# Editing a nanobody against the putative mRNA interferase YoeB

The nanobody covers a surface of YoeB, a putative mRNA interferase from Bacteroidota, made of a helical stretch, two loops and the end of a strand. Lysines and an arginine lie there beside small and hydrophobic residues. All structures and outcomes here are model predictions, and experiments might show otherwise.

Target: MEVIYSEKAQKDREFWKKSGNKAIMNKISALIEDIQLHPYEGLGKPEQLKHQLSGRWSRRINKEHRIIYKVTEENTIEILDILSLKGHYE

Starting nanobody: EVQLVESGGGVVQPGGSLRLSCVASRIIRDDNYYAWYRQTPGNQRDWLATIYDDDDPDYADSVKGRFTVSRDNAKNTVYLQMNSLRPEDTALYYCRDINDSYWGQGTLVTVSS

Backbone model:
Amino acid sequence: MEVIYSEKAQKDREFWKKSGNKAIMNKISALIEDIQLHPYEGLGKPEQLKHQLSGRWSRRINKEHRIIYKVTEENTIEILDILSLKGHYE
Amino acid sequence: EVQLVESGGGVVQPGGSLRLSCVASRIIRDDNYYAWYRQTPGNQRDWLATIYDDDDPDYADSVKGRFTVSRDNAKNTVYLQMNSLRPEDTALYYCRDINDSYWGQGTLVTVSS
Repeated sequence: MEVIYSEKAQKDREFWKKSGNKAIMNKISALIEDIQLHPYEGLGKPEQLKHQLSGRWSRRINKEHRIIYKVTEENTIEILDILSLKGHYE
Repeated sequence: EVQLVESGGGVVQPGGSLRLSCVASRIIRDDNYYAWYRQTPGNQRDWLATIYDDDDPDYADSVKGRFTVSRDNAKNTVYLQMNSLRPEDTALYYCRDINDSYWGQGTLVTVSS
């Protein structure tokens, strides 16, 4: 599936690049690849976010941070947030 | 760069069991998780299970109830216990350290009478 990044997600991506944390950058890449192959199962505890936003999903980066994404009607993966905090959507 | 070595593959009859091991070159640490995959010729690697440092493992529906993933941090090792094996479980099995995007070389499991 094709992947697009929101303005927020583009800024988050630059934040991680500037951090110099290669392990997190590798993990973000692996999670996005996994989302493209199967957006509803796989790596990082896939979870549909219920209370705030219909159709959004999360994947765990680490204990603090999550990737937030959705599958659009055009069958495209939209990455919405790569810096979301654990519990923010609970 | 982390180097992962899978072992424990072999030939087993249907209904049998095997335990696969994945030895990492680094100490397994917090904030990391490992996954098992398998691959048949001409196909993509299929995700099977993920083990976390602080949460219950996840399993693909095709193996849930038959496979169990575990870890031994003192030995830098992740395990995949495979029970009730079926011919469709025949594949090359890989472990993956998600922090480094590195794949091991794989260990072959053949389920045949």

Numbering is sequential along each chain and follows no antibody scheme. Every edit is in the binder, and each round is compared with the running best, initially the starting nanobody.

## Round 1

D30N neutralizes a CDR1 aspartate that pairs with target K63, and T50R enlarges a CDR2 threonine that grazes target G42 and L43. The predicted loss is large, with no reliable placement of the binder. A lost salt bridge or a bulky cation near a basic loop could be responsible.

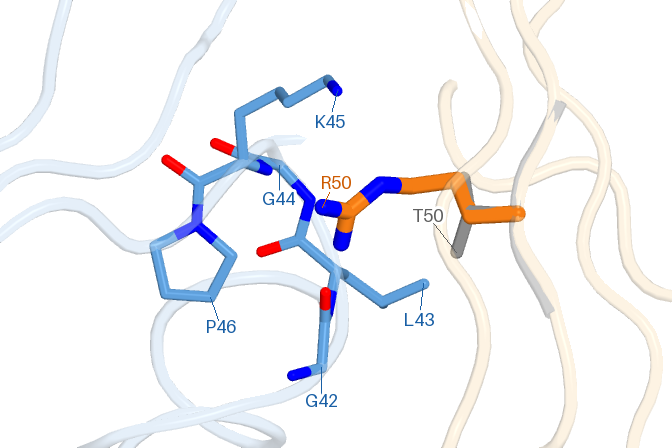
T50R, overlaid on the earlier pose, is shown near target G42, L43 and K45, with the old side chain gray, the new one orange and target residues blue. Each close-up shows one of several predicted models, with close polar atoms joined by dashes; the description keeps to bonds found in a majority of the models.

## Round 2

D30V, D53F and D55E alter aspartates that bridge to target K63, to R60 and K63, and to K45, respectively. S101H replaces a CDR3 serine that brushes target N26. The modelled interface deteriorates sharply, and the binding geometry becomes uncertain. Trading acids for hydrophobic groups probably leaves the target's positive charges poorly matched.

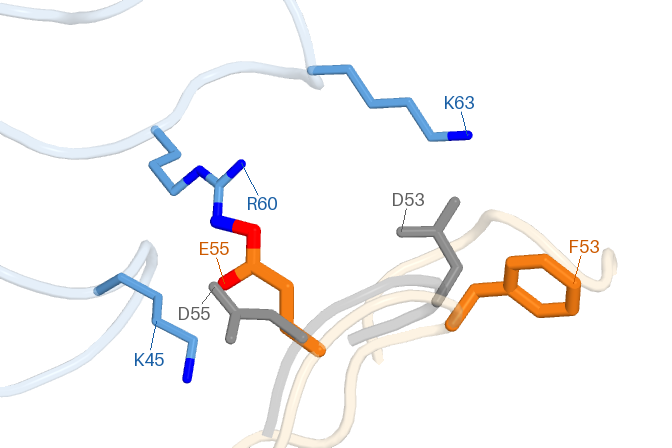
D55E and D53F are shown with target K45, R60 and K63.

## Round 3

Y33N shrinks a CDR1 tyrosine that rests against target K27 and G44 and hydrogen-bonds to the R60 backbone. D53N, D54R and D55E change CDR2 acids that between them pair with target R60, K63 and K45. Predicted affinity decreases greatly, and no dependable pose emerges. Losing the ring may hurt, as may putting an arginine opposite target R60.

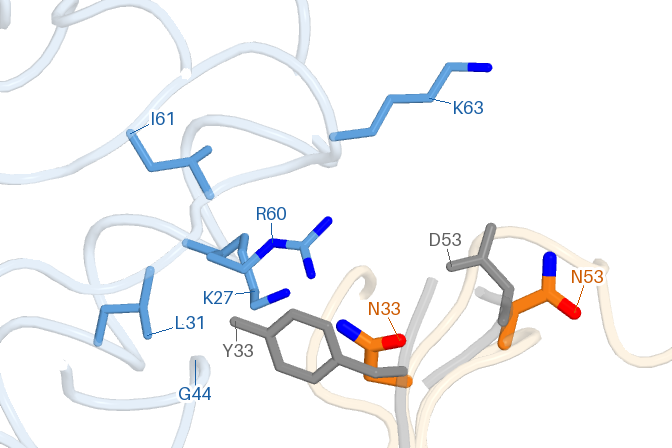
Y33N and D53N are shown with target K27, G44, R60 and K63.

## Round 4

D53Y and D58W put aromatics in place of acids that pair with target R60 and K63 and with K45, respectively. The modelled interaction gets much weaker, and the model cannot settle on a complex. Rings seem to be poor substitutes for these charges.

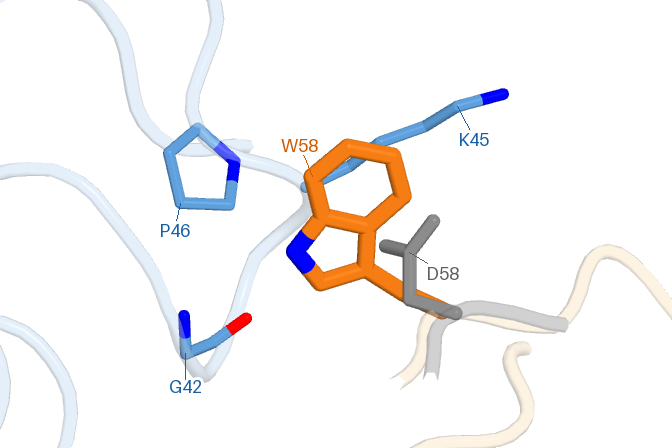
D58W is shown with target G42, K45 and P46.

## Round 5

D31L changes a residue that meets target K27, N62 and K63, and Y33R removes the ring beside target K27 and G44. D58L removes a partner of target K45, while I98E charges a CDR3 side chain lying against target K27 and L43. A large predicted loss follows, with no trustworthy pose. Charges at positions 33 and 98 may suit their partly nonpolar surroundings badly, though the edits cannot be separated.

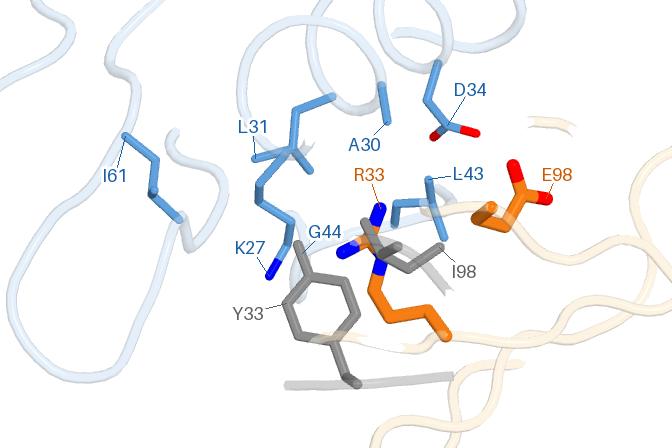
Y33R and I98E are shown with target K27, L31, L43 and I61.

## Round 6

Y33W enlarges the ring that contacts target K27, G44 and the R60 backbone. D100T replaces an acid at the fringe of target N26. Predicted affinity increases, and both edits enter the running best.

W33 gives up the hydrogen bond but lies against target K27, G44, R60 and I61, and binder T50 now presses on target L43. T100 remains peripheral, so the broader ring is the likelier cause, although it is not tested alone.

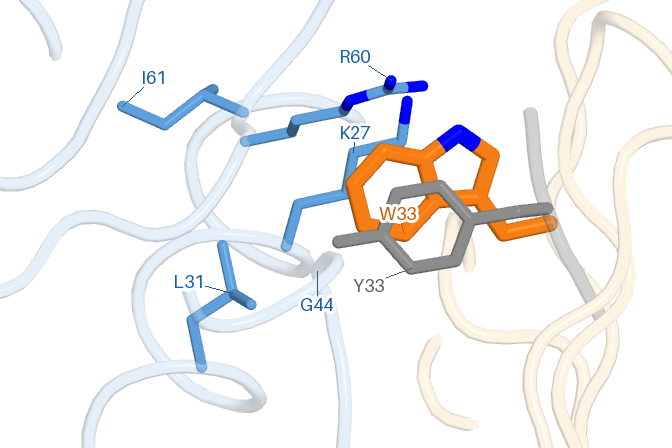
Y33W is shown with target K27, L31, G44, R60 and I61.

## Round 7

Y52P replaces a CDR2 tyrosine that lies along target G44 and K45 and hydrogen-bonds to their backbone. D53Y changes an acid that now only skims target K63. The modelled interface deteriorates badly.

Neither new residue keeps a lasting contact, and binder D54 and D56 lose their salt bridges to target R60 and K45. Proline cannot reproduce the tyrosine's interactions and may also distort CDR2.

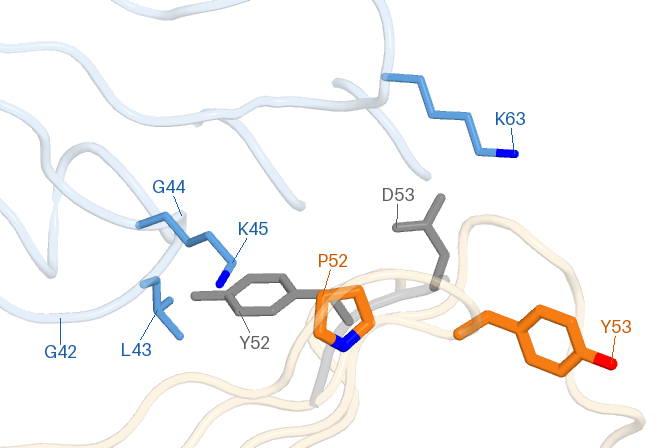
Y52P and D53Y are shown with target G44, K45 and K63.

## Round 8

Y52N shortens the side chain lying along target G44 and K45. N99Y enlarges a CDR3 residue that makes a backbone hydrogen bond with target N26. The result is a large predicted loss.

Y99 keeps that bond and reaches target A23, but N52 hardly meets K45. Asparagine is probably too short to do the work of Y52.

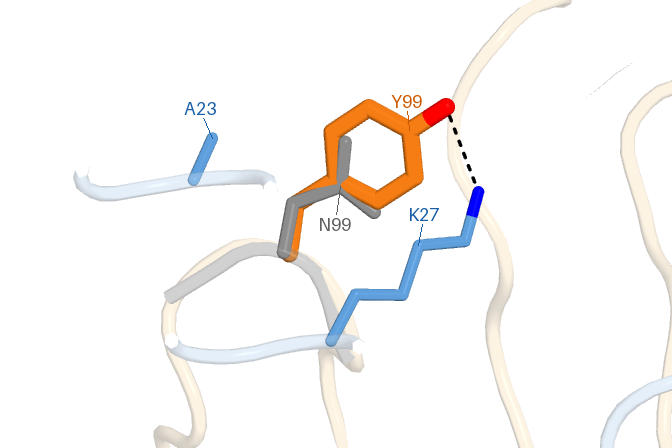
N99Y is shown with target A23 and K27.

## Round 9

D56G removes a side chain that rests on target K45 and pairs with its charge. N99W changes the residue bonded to target N26. The modelled interaction gets far weaker.

G56 makes only a backbone hydrogen bond to K45, while W99 leans on target A23 and K27 and loses the N26 bond. The added packing apparently cannot repay the lost polar contacts, even with binder D55 now bridging to target R60.

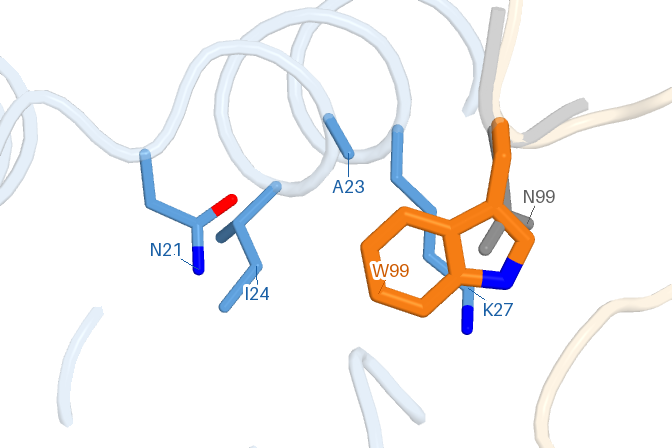
N99W is shown with target N21, A23, I24 and K27.

## Round 10

W33Y reverses the enlargement beside target K27, G44, R60 and I61. R96I replaces a CDR3 arginine paired with target E33, and T100S and S101T alter residues that graze target N26. Predicted affinity decreases steeply.

Y33 regains its hydrogen bond to the R60 backbone but loses I61, and I96, S100 and T101 hold no stable contact. Binder D58 takes over the K45 salt bridge from D56. Reduced packing and the lost E33 pairing may both contribute.

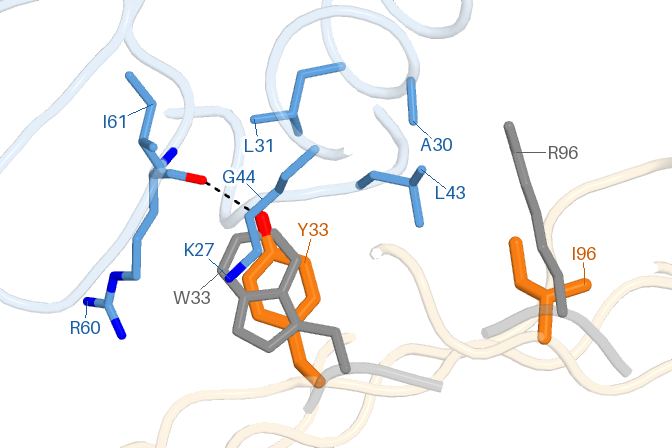
W33Y and R96I are shown with target K27, L43, R60 and I61.

## Round 11

W33Y again shrinks the ring beside target I61, and Y52Q removes the ring along target G44 and K45. R96V drops the partner of target E33, while I98L reshapes the side chain against target K27 and L43. The predicted loss is severe, leaving the binder's position unresolved. Disturbing so many contacts together may simply be too much.

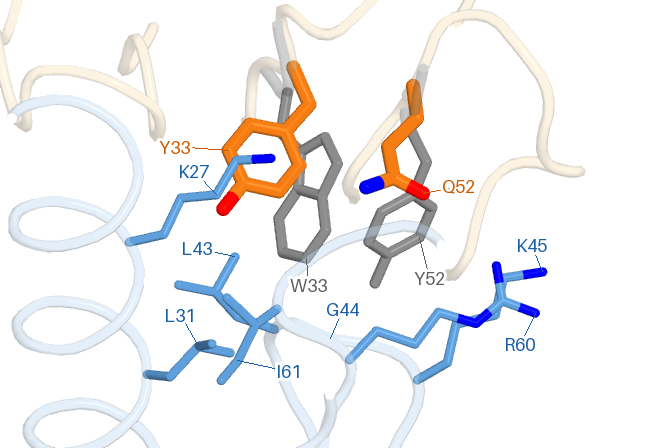
W33Y and Y52Q, overlaid on the earlier pose, are shown with target G44, K45, R60 and I61.

## Round 12

D31E lengthens an acid now in marginal contact with target K27. Y52I replaces the tyrosine along target G44 and K45. The modelled interface deteriorates.

E31 stays marginal, and I52 still lies against K45 but makes no hydrogen bonds to the loop. A hydrophobic side chain seems to do only part of the tyrosine's job.

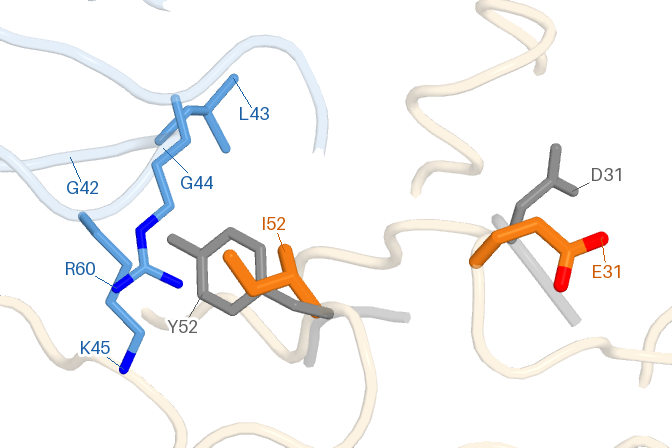
Y52I and D31E are shown with target G44, K45 and R60.

## Round 13

D56N and R96M neutralize the partners of target K45 and E33. D31G and P57T change residues that lightly touch target K27 and K45, respectively. Predicted affinity decreases.

G31 remains peripheral, N56 rests on K45 without a salt bridge, and M96 has no persistent contact. T57 adds a backbone hydrogen bond to K45, which seemingly does not offset the missing charge pairs.

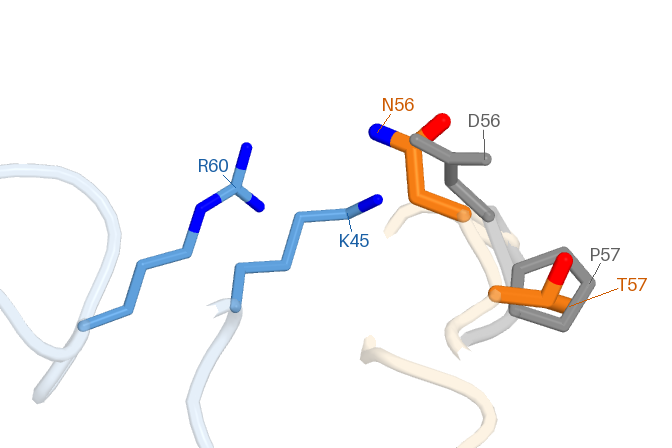
D56N and P57T are shown with target K45 and R60.

## Round 14

P57T changes the proline skirting target K45, and R96I removes the arginine paired with target E33. The modelled interaction gets weaker.

T57 is as peripheral as the proline was, and I96 makes no lasting contact. This points to the E33 salt bridge, although the proline may also help shape CDR2.

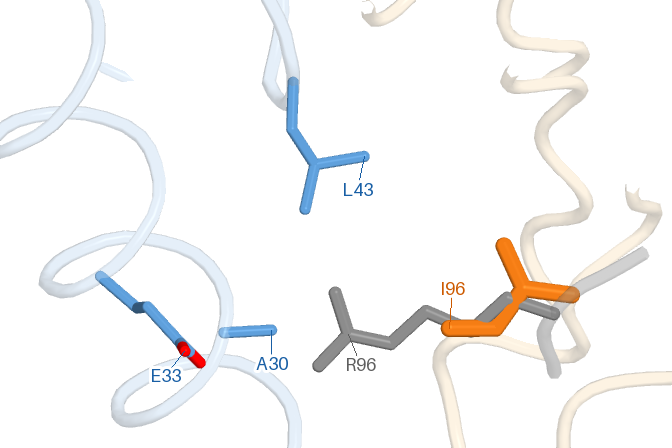
R96I is shown with target A30, E33 and L43.

## Round 15

D53A trims the acid near target K63, and I98Y enlarges the residue against target K27 and L43. N99E changes the residue bonded to target N26, and S101N one that brushes it. This brings a large predicted loss.

Y98 meets target A30 and L43 but leaves K27. E99 keeps the N26 bond and touches A23 without pairing with K27, while N101 hydrogen-bonds to the N26 backbone. A53 loses contact, and binder D54 loses its bridge to target R60. These mixed changes do not clearly explain so large a drop.

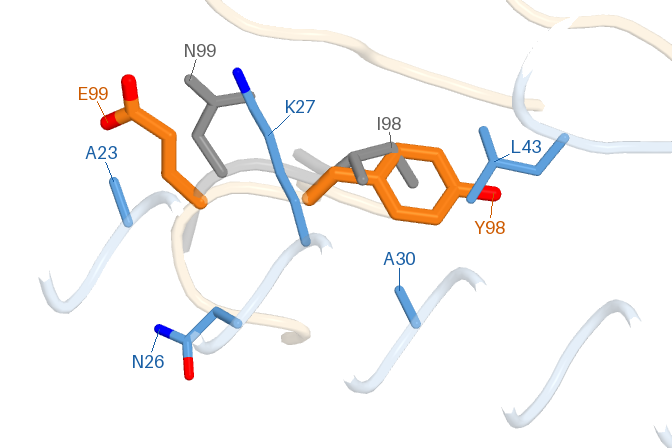
I98Y and N99E are shown with target A23, N26, K27, A30 and L43.

## Round 16

D53E lengthens the acid skimming target K63, and N99D charges the residue bonded to target N26. Y34F changes a residue with no stable target contact, and T100S one at the edge of N26. The modelled interface improves, and all four edits join the running best.

E53 bridges to target R60 and lies against K63, while binder D54 switches from R60 to K63. D99 keeps the N26 bond and adds a salt bridge to target K27. Binder W33 trades target G44 for L31. F34 and S100 still make little or no contact, so better charge pairing is the likely, though unproven, cause.

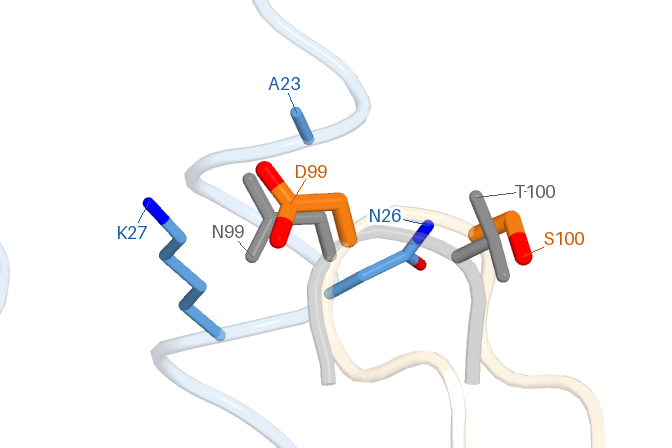
N99D and T100S are shown with target A23, N26 and K27.

## Round 17

D31A changes a residue that now makes a backbone hydrogen bond with target K27. P57S and D58G alter residues that respectively graze and rest on target K45, and S101K replaces a serine against target N26. The outcome is a predicted loss.

K101 keeps N26 and hydrogen-bonds to target S29, but A31 loses its bond, and S57 and G58 lose contact. Binder D54 returns from K63 to R60, which D56 releases. Weaker support around the target's basic residues probably outweighs the new bond.

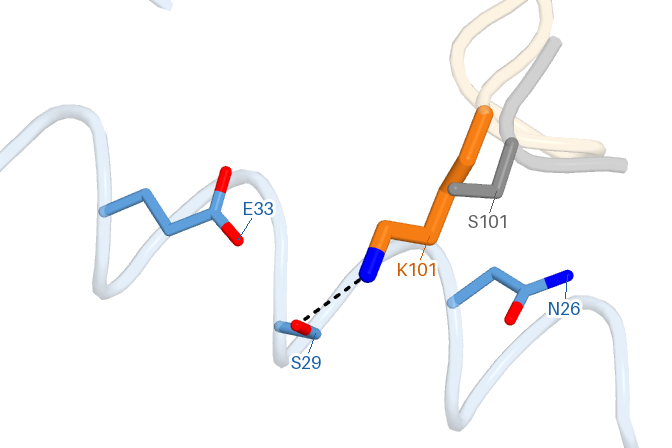
S101K is shown with target N26, S29 and E33.

## What this target wants from a binder

The overall best is the round 16 design, carrying Y33W, Y34F, D53E, N99D and D100S. Its predicted affinity is far above that of the start, and its interface is modelled with confidence.

Final nanobody: EVQLVESGGGVVQPGGSLRLSCVASRIIRDDNWFAWYRQTPGNQRDWLATIYEDDDPDYADSVKGRFTVSRDNAKNTVYLQMNSLRPEDTALYYCRDIDSSYWGQGTLVTVSS

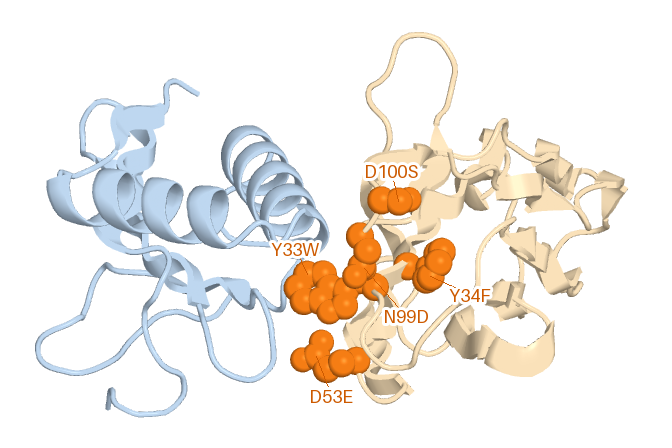
The final complex is shown with the target pale blue, the binder pale orange and the side chains that differ from the start as orange spheres.

The predictions favor aromatic anchors surrounded by matched charges, although no edit is tested alone. Binder position 33 suits a broad ring, with tryptophan covering target K27, L31, L43, R60 and I61. Position 52 suits tyrosine, which both rests on the target's G44–K45 loop and hydrogen-bonds to its backbone. Position 98 does best as isoleucine against target K27.

Around these, the predictions favor acids at binder positions 53, 54 and 56, facing target K45, R60 and K63, with D58 also beside K45. A short acid at 99 pairs with target K27, and arginine at 96 answers target E33.

They argue against replacing Y52, shrinking W33, neutralizing R96, or swapping the CDR2 acids for uncharged or basic residues. Large rings at 98 or 99 make new contacts, but appear only in designs with weaker predicted binding.